# A nanobody against a YolD-like protein

The target is a YolD-like protein from Cytophagales.

Target sequence: MKTVEKIEKEQIKQLKFCRKEVLADKDARKKRDFDLMRAQALGNLLKNKVSITFETADEKVYQVQTTIWAVGSEFVCLKSDISIPINSIIEIE

Starting nanobody, numbered sequentially: QVQLQESGGGLVQAGGSLRLSCAASGSSFPIEGMGWYRQAPGKQREFVAISLTKNTFYAGSVKGRFTISRDNAKNTVYLQMNSLEPEDTAVYYCNVRTDDVNYWGQGTQVTVSA

Co-folded model of the target and the binder:
Amino acid sequence: MKTVEKIEKEQIKQLKFCRKEVLADKDARKKRDFDLMRAQALGNLLKNKVSITFETADEKVYQVQTTIWAVGSEFVCLKSDISIPINSIIEIE
Amino acid sequence: QVQLQESGGGLVQAGGSLRLSCAASGSSFPIEGMGWYRQAPGKQREFVAISLTKNTFYAGSVKGRFTISRDNAKNTVYLQMNSLEPEDTAVYYCNVRTDDVNYWGQGTQVTVSA
Repeated sequence: MKTVEKIEKEQIKQLKFCRKEVLADKDARKKRDFDLMRAQALGNLLKNKVSITFETADEKVYQVQTTIWAVGSEFVCLKSDISIPINSIIEIE
Repeated sequence: QVQLQESGGGLVQAGGSLRLSCAASGSSFPIEGMGWYRQAPGKQREFVAISLTKNTFYAGSVKGRFTISRDNAKNTVYLQMNSLEPEDTAVYYCNVRTDDVNYWGQGTQVTVSA
């Protein structure tokens, strides 16, 4: 029911995140992890952009089109010191 | 055209340490990220660590054991690998990112014996 707002990756620096895991389902979390690994490989080999849907601390939902540079233990790393906590990610397409 | 020179690989016993280096030259654009990936035989290339302008990120399997650092005057990234385990055995690839361009080194072998 939440509206998804499309933004540019440079706007992410202004957003606030909390440590809340937004996916309750363990299978959804496993799919997210798999999709992140695939998106990292696509970015490294083909420079393909992916669509990342994520929730901020105020429970707003955003979507960004970008290349994933690295998937760390807790954060997805994008260009220019921009990162998104994995726990805040709803979907990667 | 970025040129990458990797060094520091080799054979080490479990529990040991190695330090990898990768120097970048020839870039017409600012280097935004420098990091390391690795690939063991029969496995996919995996992220190890990356140093951006302000922040560093590590894979969970190496966090606390590996430390990435940069010397921006030399455009060189280092990976200090401590408490090495046989599972760290892989070819380690330097990765340099400028704008949207992604450059890879030729790789250096790290072998950790039990």

All structures and binding outcomes here are computed, with no affinity measurements behind them.

## The loops around target Trp69 and Lys47

The starting nanobody is our first template, the design a mutant is built from and compared with. Take Phe57→Leu with Arg97→Tyr. Phe57 rests on target Phe75, Cys77 and Ser83, while Arg97 hydrogen-bonds to target Asn44 and the Trp69 backbone and lies against Trp69. Predicted affinity stands far below the template's. No reliable bound arrangement emerges, and either substitution could be responsible.

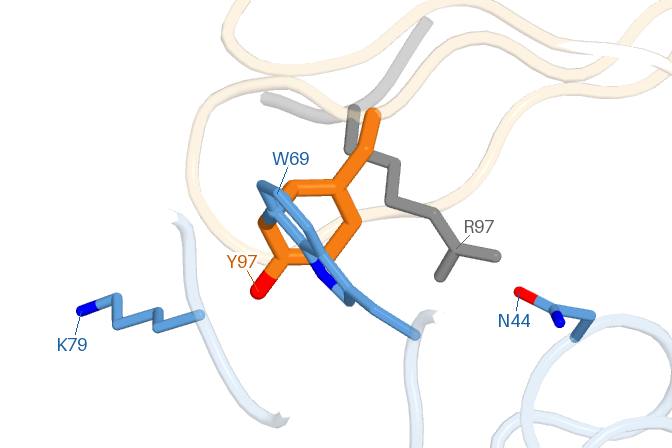
Arg97→Tyr near target Asn44, Trp69 and Lys79, with the old side chain gray, the new one orange and target residues blue. Dashes in these pictures mark polar contacts in a single prediction; the text goes by what most predictions agree on, which may be fewer bonds.

Next come Ala59→Gly and Val101→Glu. Ala59 has no lasting contact, and Val101 only grazes target Lys47. Predicted binding gets better, and this becomes the template. Glu101 forms a salt bridge with Lys47, a plausible source of the gain, although Gly59, now brushing target Ser73, may contribute.

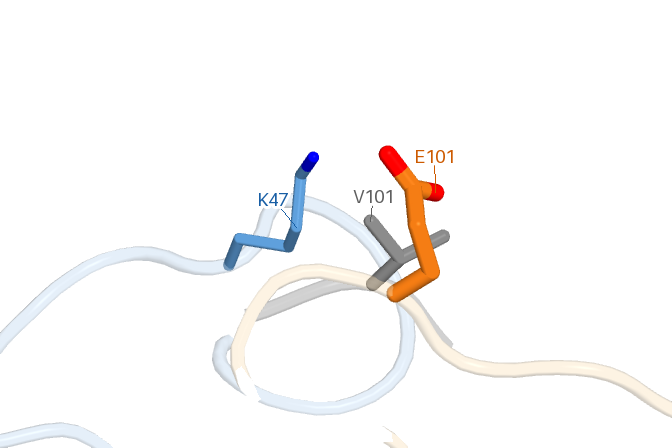
Val101→Glu beside target Lys47.

Arg97→Pro and Asn102→Asp replace the arginine on target Trp69 and an asparagine bonded to the target's Asn44 backbone. Modeling suggests that the binder gains affinity, so both are kept. Pro97 still lies against Trp69, and Asp102 hydrogen-bonds to Asn44 and takes over the Lys47 salt bridge from binder Glu101. Binder Thr98 gains a backbone bond to Lys47, while Asp99 loses its bridge to target Lys79. CDR3 may be settling into a better fit, but we cannot divide the credit.

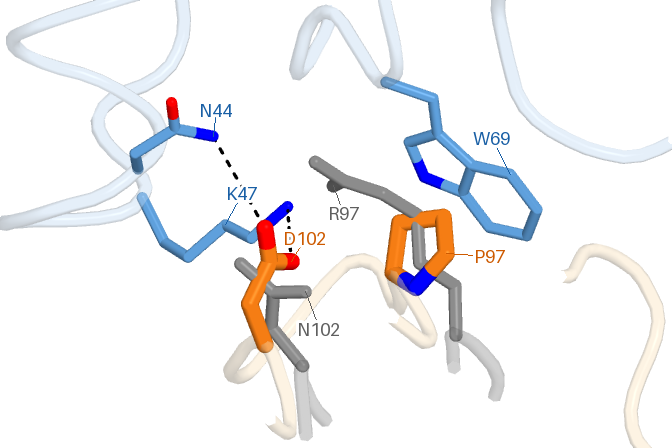
Arg97→Pro and Asn102→Asp with target Asn44, Lys47 and Trp69.

Gly59→Pro with Pro97→Leu alters the glycine near target Ser73 and the proline on target Trp69. Put simply, the binder is expected to stick far less tightly. The model finds no convincing complex. Adding or removing proline changes the shapes a backbone can adopt, so either site could be disturbed.

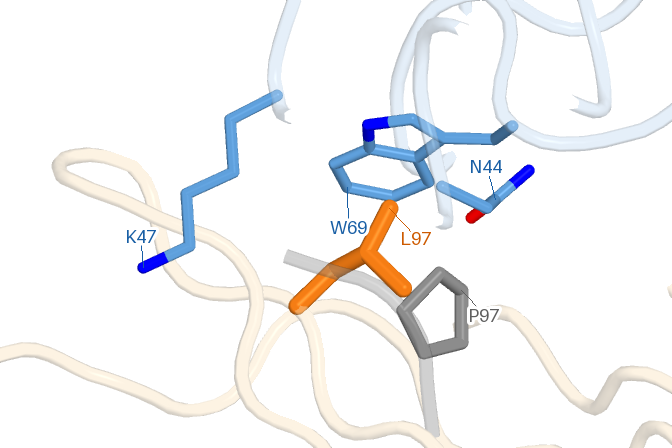
Pro97→Leu near target Asn44, Lys47 and Trp69.

## The acidic residues of CDR3

Consider Asn55→Asp, Asp99→Glu and Asp102→Phe. Asn55 hydrogen-bonds to target Asp81, Asp99 now pairs with target Lys9 and bonds to Trp69, and Asp102 holds target Asn44 and Lys47. The takeaway is that predicted binding deteriorates. Asp55 loses contact, perhaps repelled by Asp81. Glu99 reaches target Lys9 and Lys79 but approaches the like-charged Glu10, and Phe102 leans on Asn44 and Trp69 at the expense of the Lys47 bridge. Any of these could cost affinity.

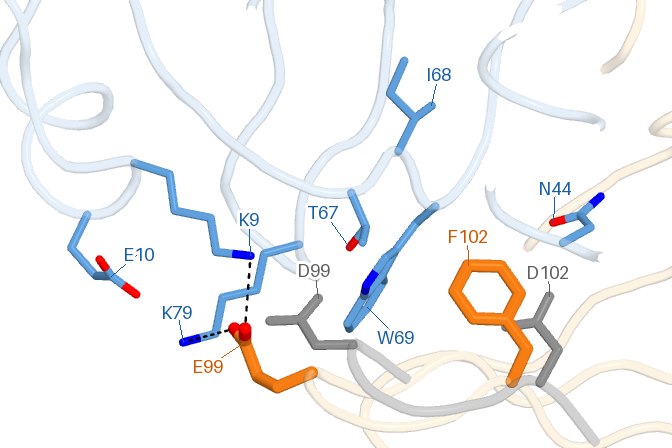
Asp99→Glu and Asp102→Phe among target Lys9, Glu10, Asn44, Thr67, Trp69 and Lys79.

Asp99→Thr changes only the residue linking to target Lys9 and Trp69. Computed affinity falls far below the template's, with no dependable binding geometry. Threonine can hydrogen-bond but carries no charge, which suggests that the carboxylate matters at this lysine-flanked spot.

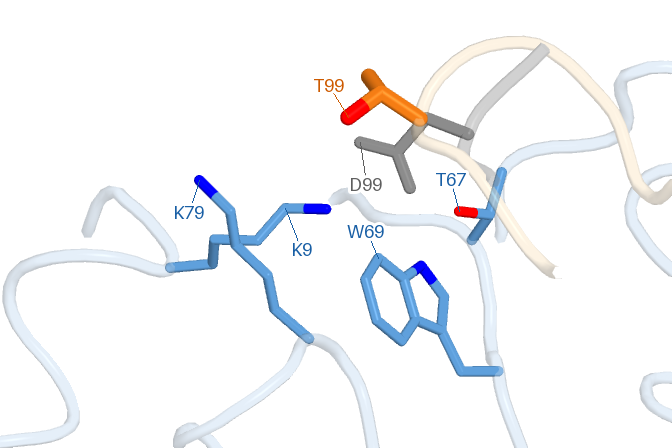
Asp99→Thr near target Lys9, Thr67, Trp69 and Lys79.

## CDR2 and CDR3 along the target's strands

Leu52 sits against target Trp69 and Asp81. With Leu52→Met, predicted binding gets better, and the mutant becomes the template. Met52 keeps those neighbors and also reaches target Cys77. Its flexible, unbranched side chain probably fits this surface more closely.

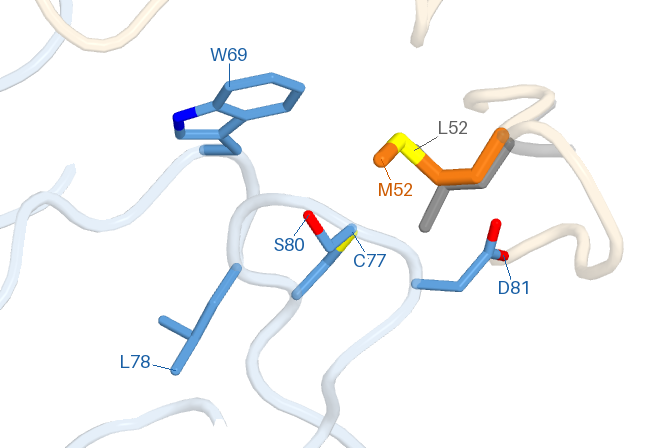
Leu52→Met with target Trp69, Cys77, Leu78, Ser80 and Asp81.

Met52→Trp and Thr98→Ile replace that methionine and the threonine whose backbone bonds to target Lys47. Modeling suggests a large loss of affinity and gives no trustworthy placement. Tryptophan may be too bulky here, though Ile98 could also be at fault.

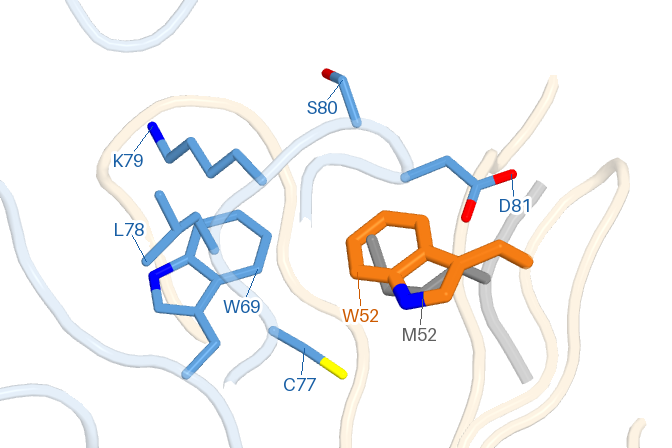
Met52→Trp near target Trp69, Cys77, Lys79 and Asp81.

Now combine Asn55→Lys, Phe57→Leu and Thr98→Leu, at residues touching target Asp81, the Phe75–Cys77–Ser83 patch and Lys47, respectively. This binder is predicted to stick much less tightly. Lys55 loses Asp81 and lies near the positive target Arg19, Leu57 retains only Phe75, and Leu98 preserves the backbone bond. Binder Glu32 also loses its hold on target Trp69 and Lys79. With so much changing, no single cause stands out.

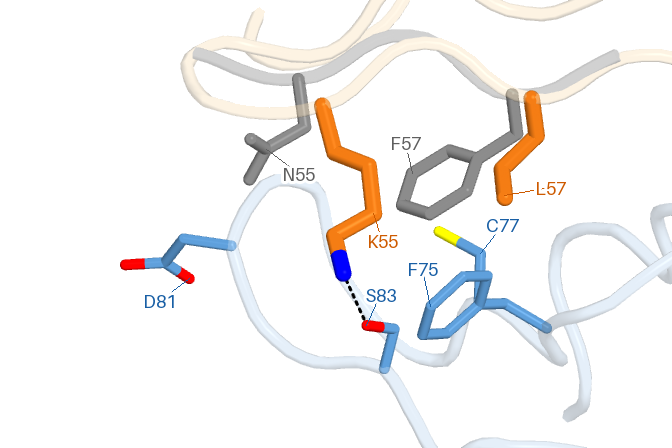
Phe57→Leu and Asn55→Lys with target Phe75, Cys77, Asp81 and Ser83.

Pro97→Leu, this time alone, replaces the ring resting on target Trp69. Here the computed verdict is that binding deteriorates sharply, with no credible complex. Since leucine is also nonpolar, greasiness is evidently not enough, and proline's compact shape or backbone restraint may be what helps.

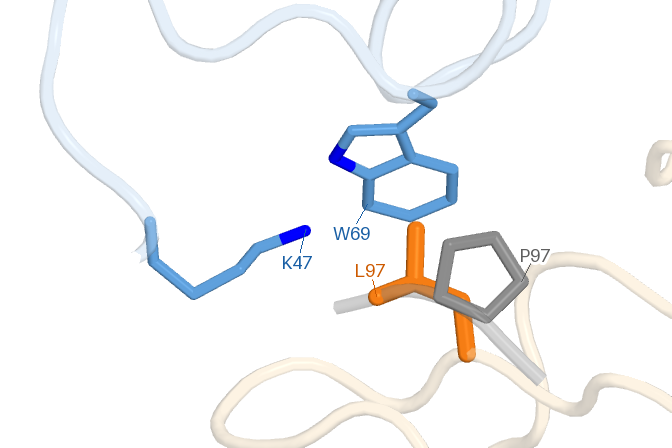
Pro97→Leu, laid onto the template's pose, near target Lys47 and Trp69.

Phe57→Met replaces the ring covering target Phe75, Cys77 and Ser83. Predicted affinity stands about level with the template's, which we keep. Met57 contacts target Phe75, Val76 and Cys77, so a long nonpolar chain can apparently substitute for the aromatic ring.

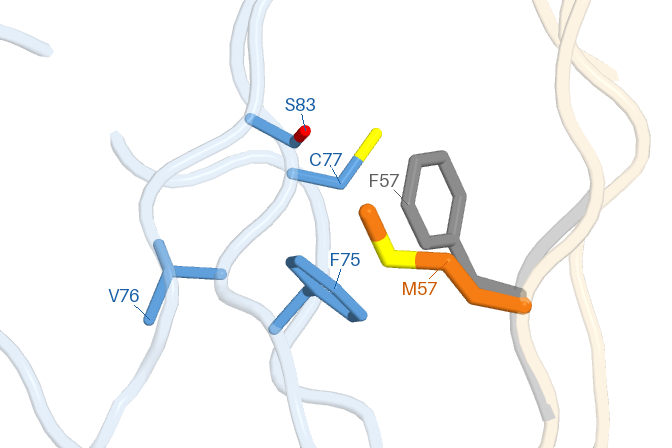
Phe57→Met against target Phe75, Val76, Cys77 and Ser83.

Met52→Thr comes with Tyr58→Phe. Met52 touches target Trp69, Cys77 and Asp81, and Tyr58 bonds backbone to backbone with target Ser73. Modeled binding stays roughly where it was, and the template is unchanged. Thr52 trades packing for a hydrogen bond to Asp81, and Phe58 keeps the backbone bond, which needs no hydroxyl. New CDR3 bonds to target Thr67 and Asn44 may help compensate.

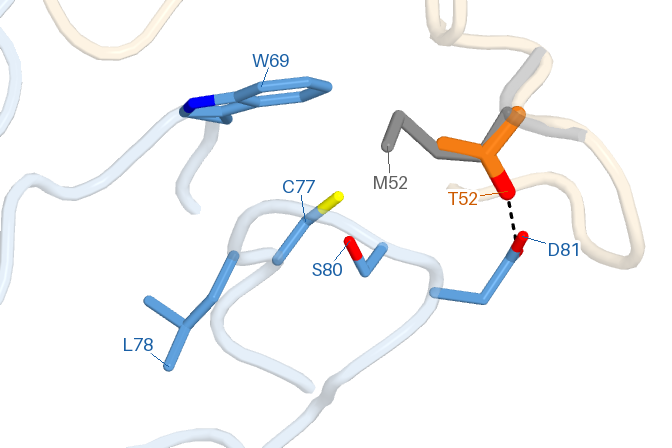
Met52→Thr with target Trp69, Cys77, Leu78, Ser80 and Asp81.

Phe57→Ile, Tyr58→His and Pro97→Arg alter the residues on the target's Phe75 patch, Ser73 and Trp69, respectively. Modeling suggests that the binder loses much of its affinity, and no clear bound position is found. Arg97 was compatible with the starting interface, so branched Ile57 or His58 may be the trouble, although arginine might no longer suit the altered CDR3.

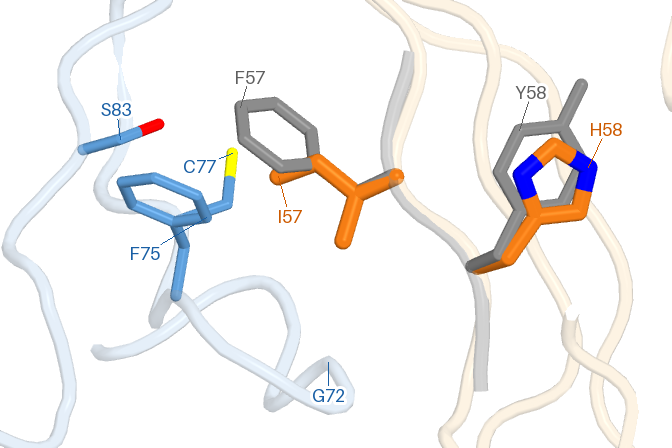
Phe57→Ile and Tyr58→His near target Gly72, Phe75, Cys77 and Ser83.

Met52→Asn again replaces the side chain spanning target Trp69, Cys77 and Asp81. In short, the binder is expected to stick far less tightly. Asn52 meets target Ser80 instead, while binder Glu32 loses target Lys79 and Ser80, and binder Thr53 loses Asp81. Polarity alone is an unlikely explanation, given the threonine mutant. Asparagine seems to give up the packing while also unsettling its neighbors.

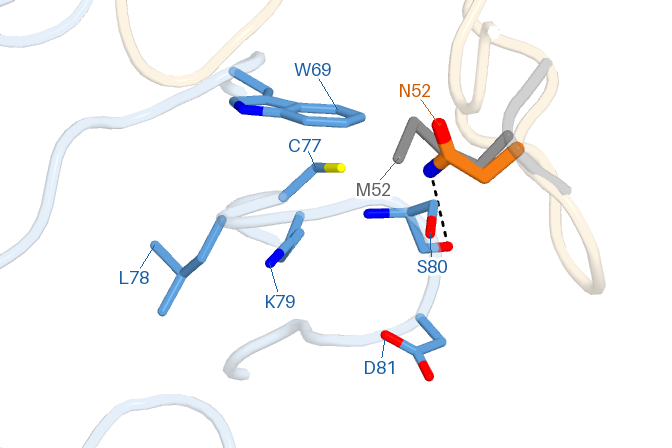
Met52→Asn near target Trp69, Cys77, Lys79, Ser80 and Asp81.

## The edges of the interface

Tyr58→Arg and Asp102→Ile change the residues bonded to the target's Ser73 backbone and paired with its Lys47. The upshot is that predicted binding deteriorates greatly. Arg58 has no lasting contact, Ile102 touches only target Asn44, and binder Thr98 lets go of Lys47. Losing attachments on both loops probably explains the drop.

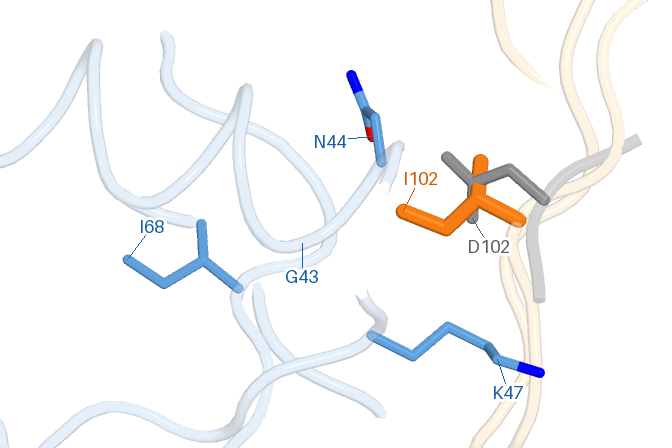
Asp102→Ile near target Gly43, Asn44, Lys47 and Ile68.

Next are Asn55→Lys, Tyr58→Trp and Asp100→Glu. Asn55 bonds to target Asp81, Tyr58 bonds to target Ser73, and Asp100 skims target Lys47. Predicted affinity stands above the template's, and all three are carried forward. Lys55 now bonds to Asp81, including its backbone, so lysine here need not have caused the earlier loss. Trp58 adds backbone bonding to Ser73, and Glu100 remains peripheral. Firmer CDR2 hydrogen bonding is a plausible reason, but no substitution is isolated.

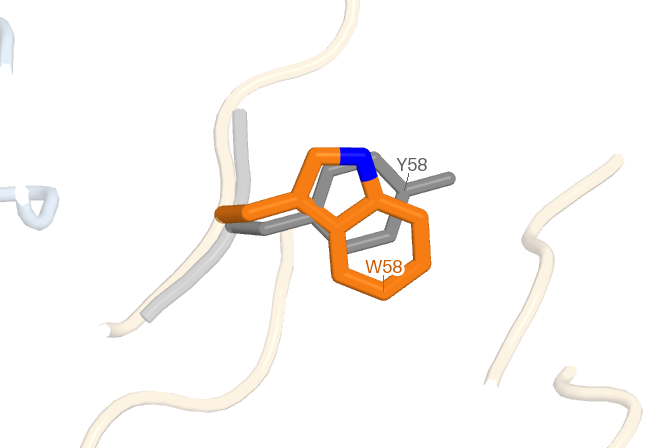
Tyr58→Trp, with no target residue close enough to be drawn.

Gly33→Phe, Thr98→Ser and Asp99→Asn replace a glycine just touching target Trp69, the threonine bonded to target Lys47 and the aspartate holding target Lys9 and Trp69. Computed binding gets much worse, with no well-defined complex. Neutralizing position 99 echoes Asp99→Thr, though a bulky Phe33 could also crowd Trp69.

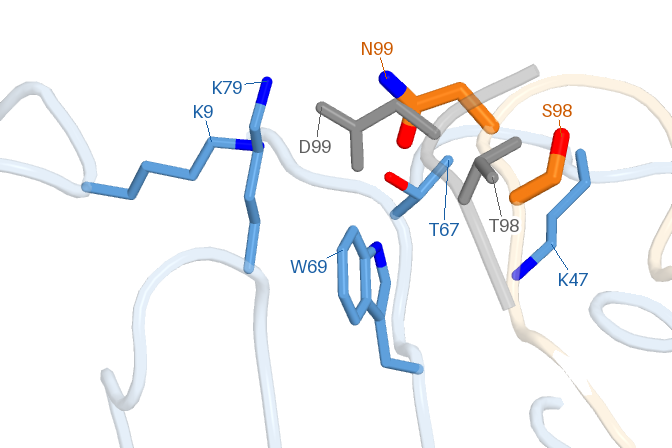
Asp99→Asn and Thr98→Ser, laid onto the template's pose, near target Lys9, Lys47, Thr67, Trp69 and Lys79.

Glu32→Ala is paired with Lys55→His. Glu32 lies against target Trp69 and Lys79 and bonds to the Ser80 backbone, while Lys55 holds target Asp81. Modeling indicates a steep loss of affinity. The nanobody shifts, placing Ala32 on Asp81 and His55 on target Phe75, while framework Phe47 leaves target Val71 and Gly72. The original pair may help hold the binder in register.

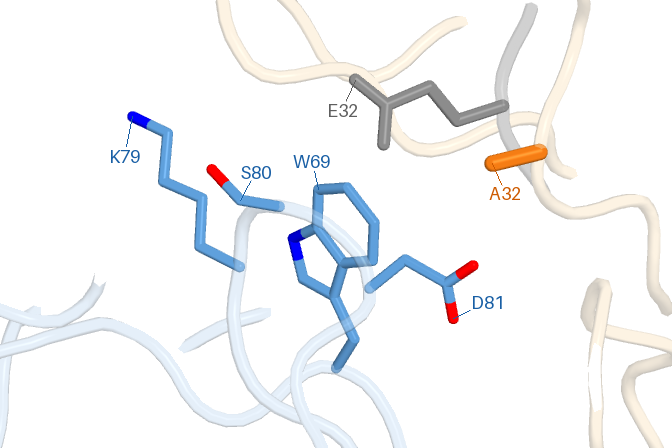
Glu32→Ala near target Trp69, Lys79, Ser80 and Asp81.

Glu101→Val reverses an early substitution, at a residue that now only brushes target Lys47. The binder is predicted to stick about as before, so the template stays. Val101 is just as peripheral. With binder Asp102 supplying the salt bridge, a charge at 101 seems dispensable.

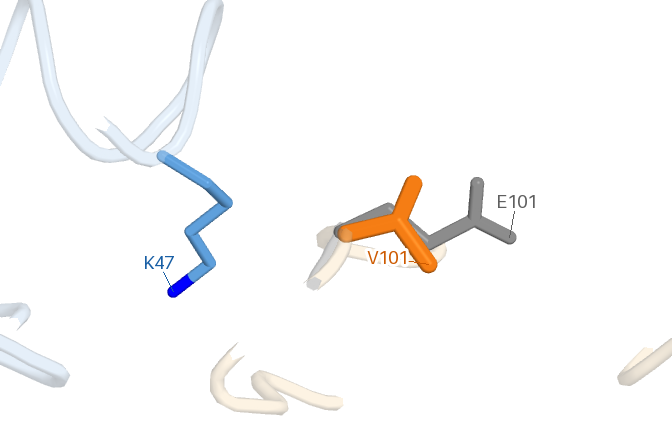
Glu101→Val beside target Lys47.

## What the target asks of a binder

The best design carries Leu52→Met, Asn55→Lys, Tyr58→Trp, Ala59→Gly, Arg97→Pro, Asp100→Glu, Val101→Glu and Asn102→Asp. Its interface is confidently modeled, and its predicted binding is far better than the starting nanobody's.

Final sequence: QVQLQESGGGLVQAGGSLRLSCAASGSSFPIEGMGWYRQAPGKQREFVAISMTKKTFWGGSVKGRFTISRDNAKNTVYLQMNSLEPEDTAVYYCNVPTDEEDYWGQGTQVTVSA

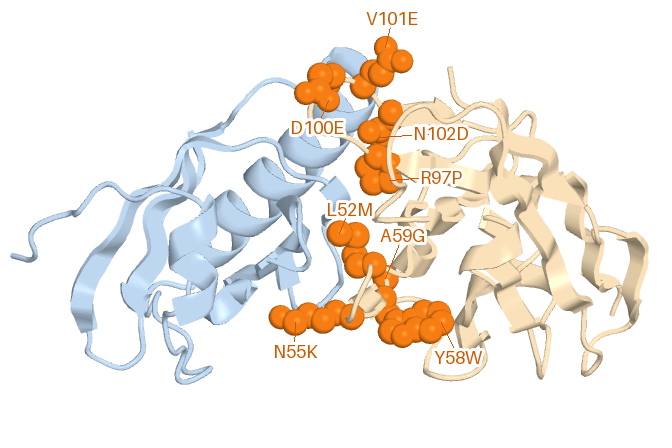
The final complex, with the target pale blue, the binder pale orange and side chains that differ from the start as orange spheres.

The predictions favor a binder that surrounds target Trp69 with Met52, Pro97 and Glu32, and covers target Phe75 and Cys77 with phenylalanine or methionine at 57. They favor aspartate at 99, facing target Lys9, and at 102, facing target Lys47. Binder positions 53 to 55 hold target Asp81, and 58 holds target Ser73, largely through the backbone, with tyrosine, phenylalanine or tryptophan accommodated at 58. Framework Tyr37 and Trp104 meet target Asn44, and Phe47 covers target Ala70 to Gly72, though these positions were never varied. Binder position 101 appears forgiving.

The clearest things to avoid, each predicted to weaken binding greatly on its own, are Asn52, Leu97 and Thr99. Branched side chains at 57, bulky rings at 33 or 52, replacing Glu32 or Thr98, and nonpolar residues at 102 are also disfavored, but only as parts of combined mutants.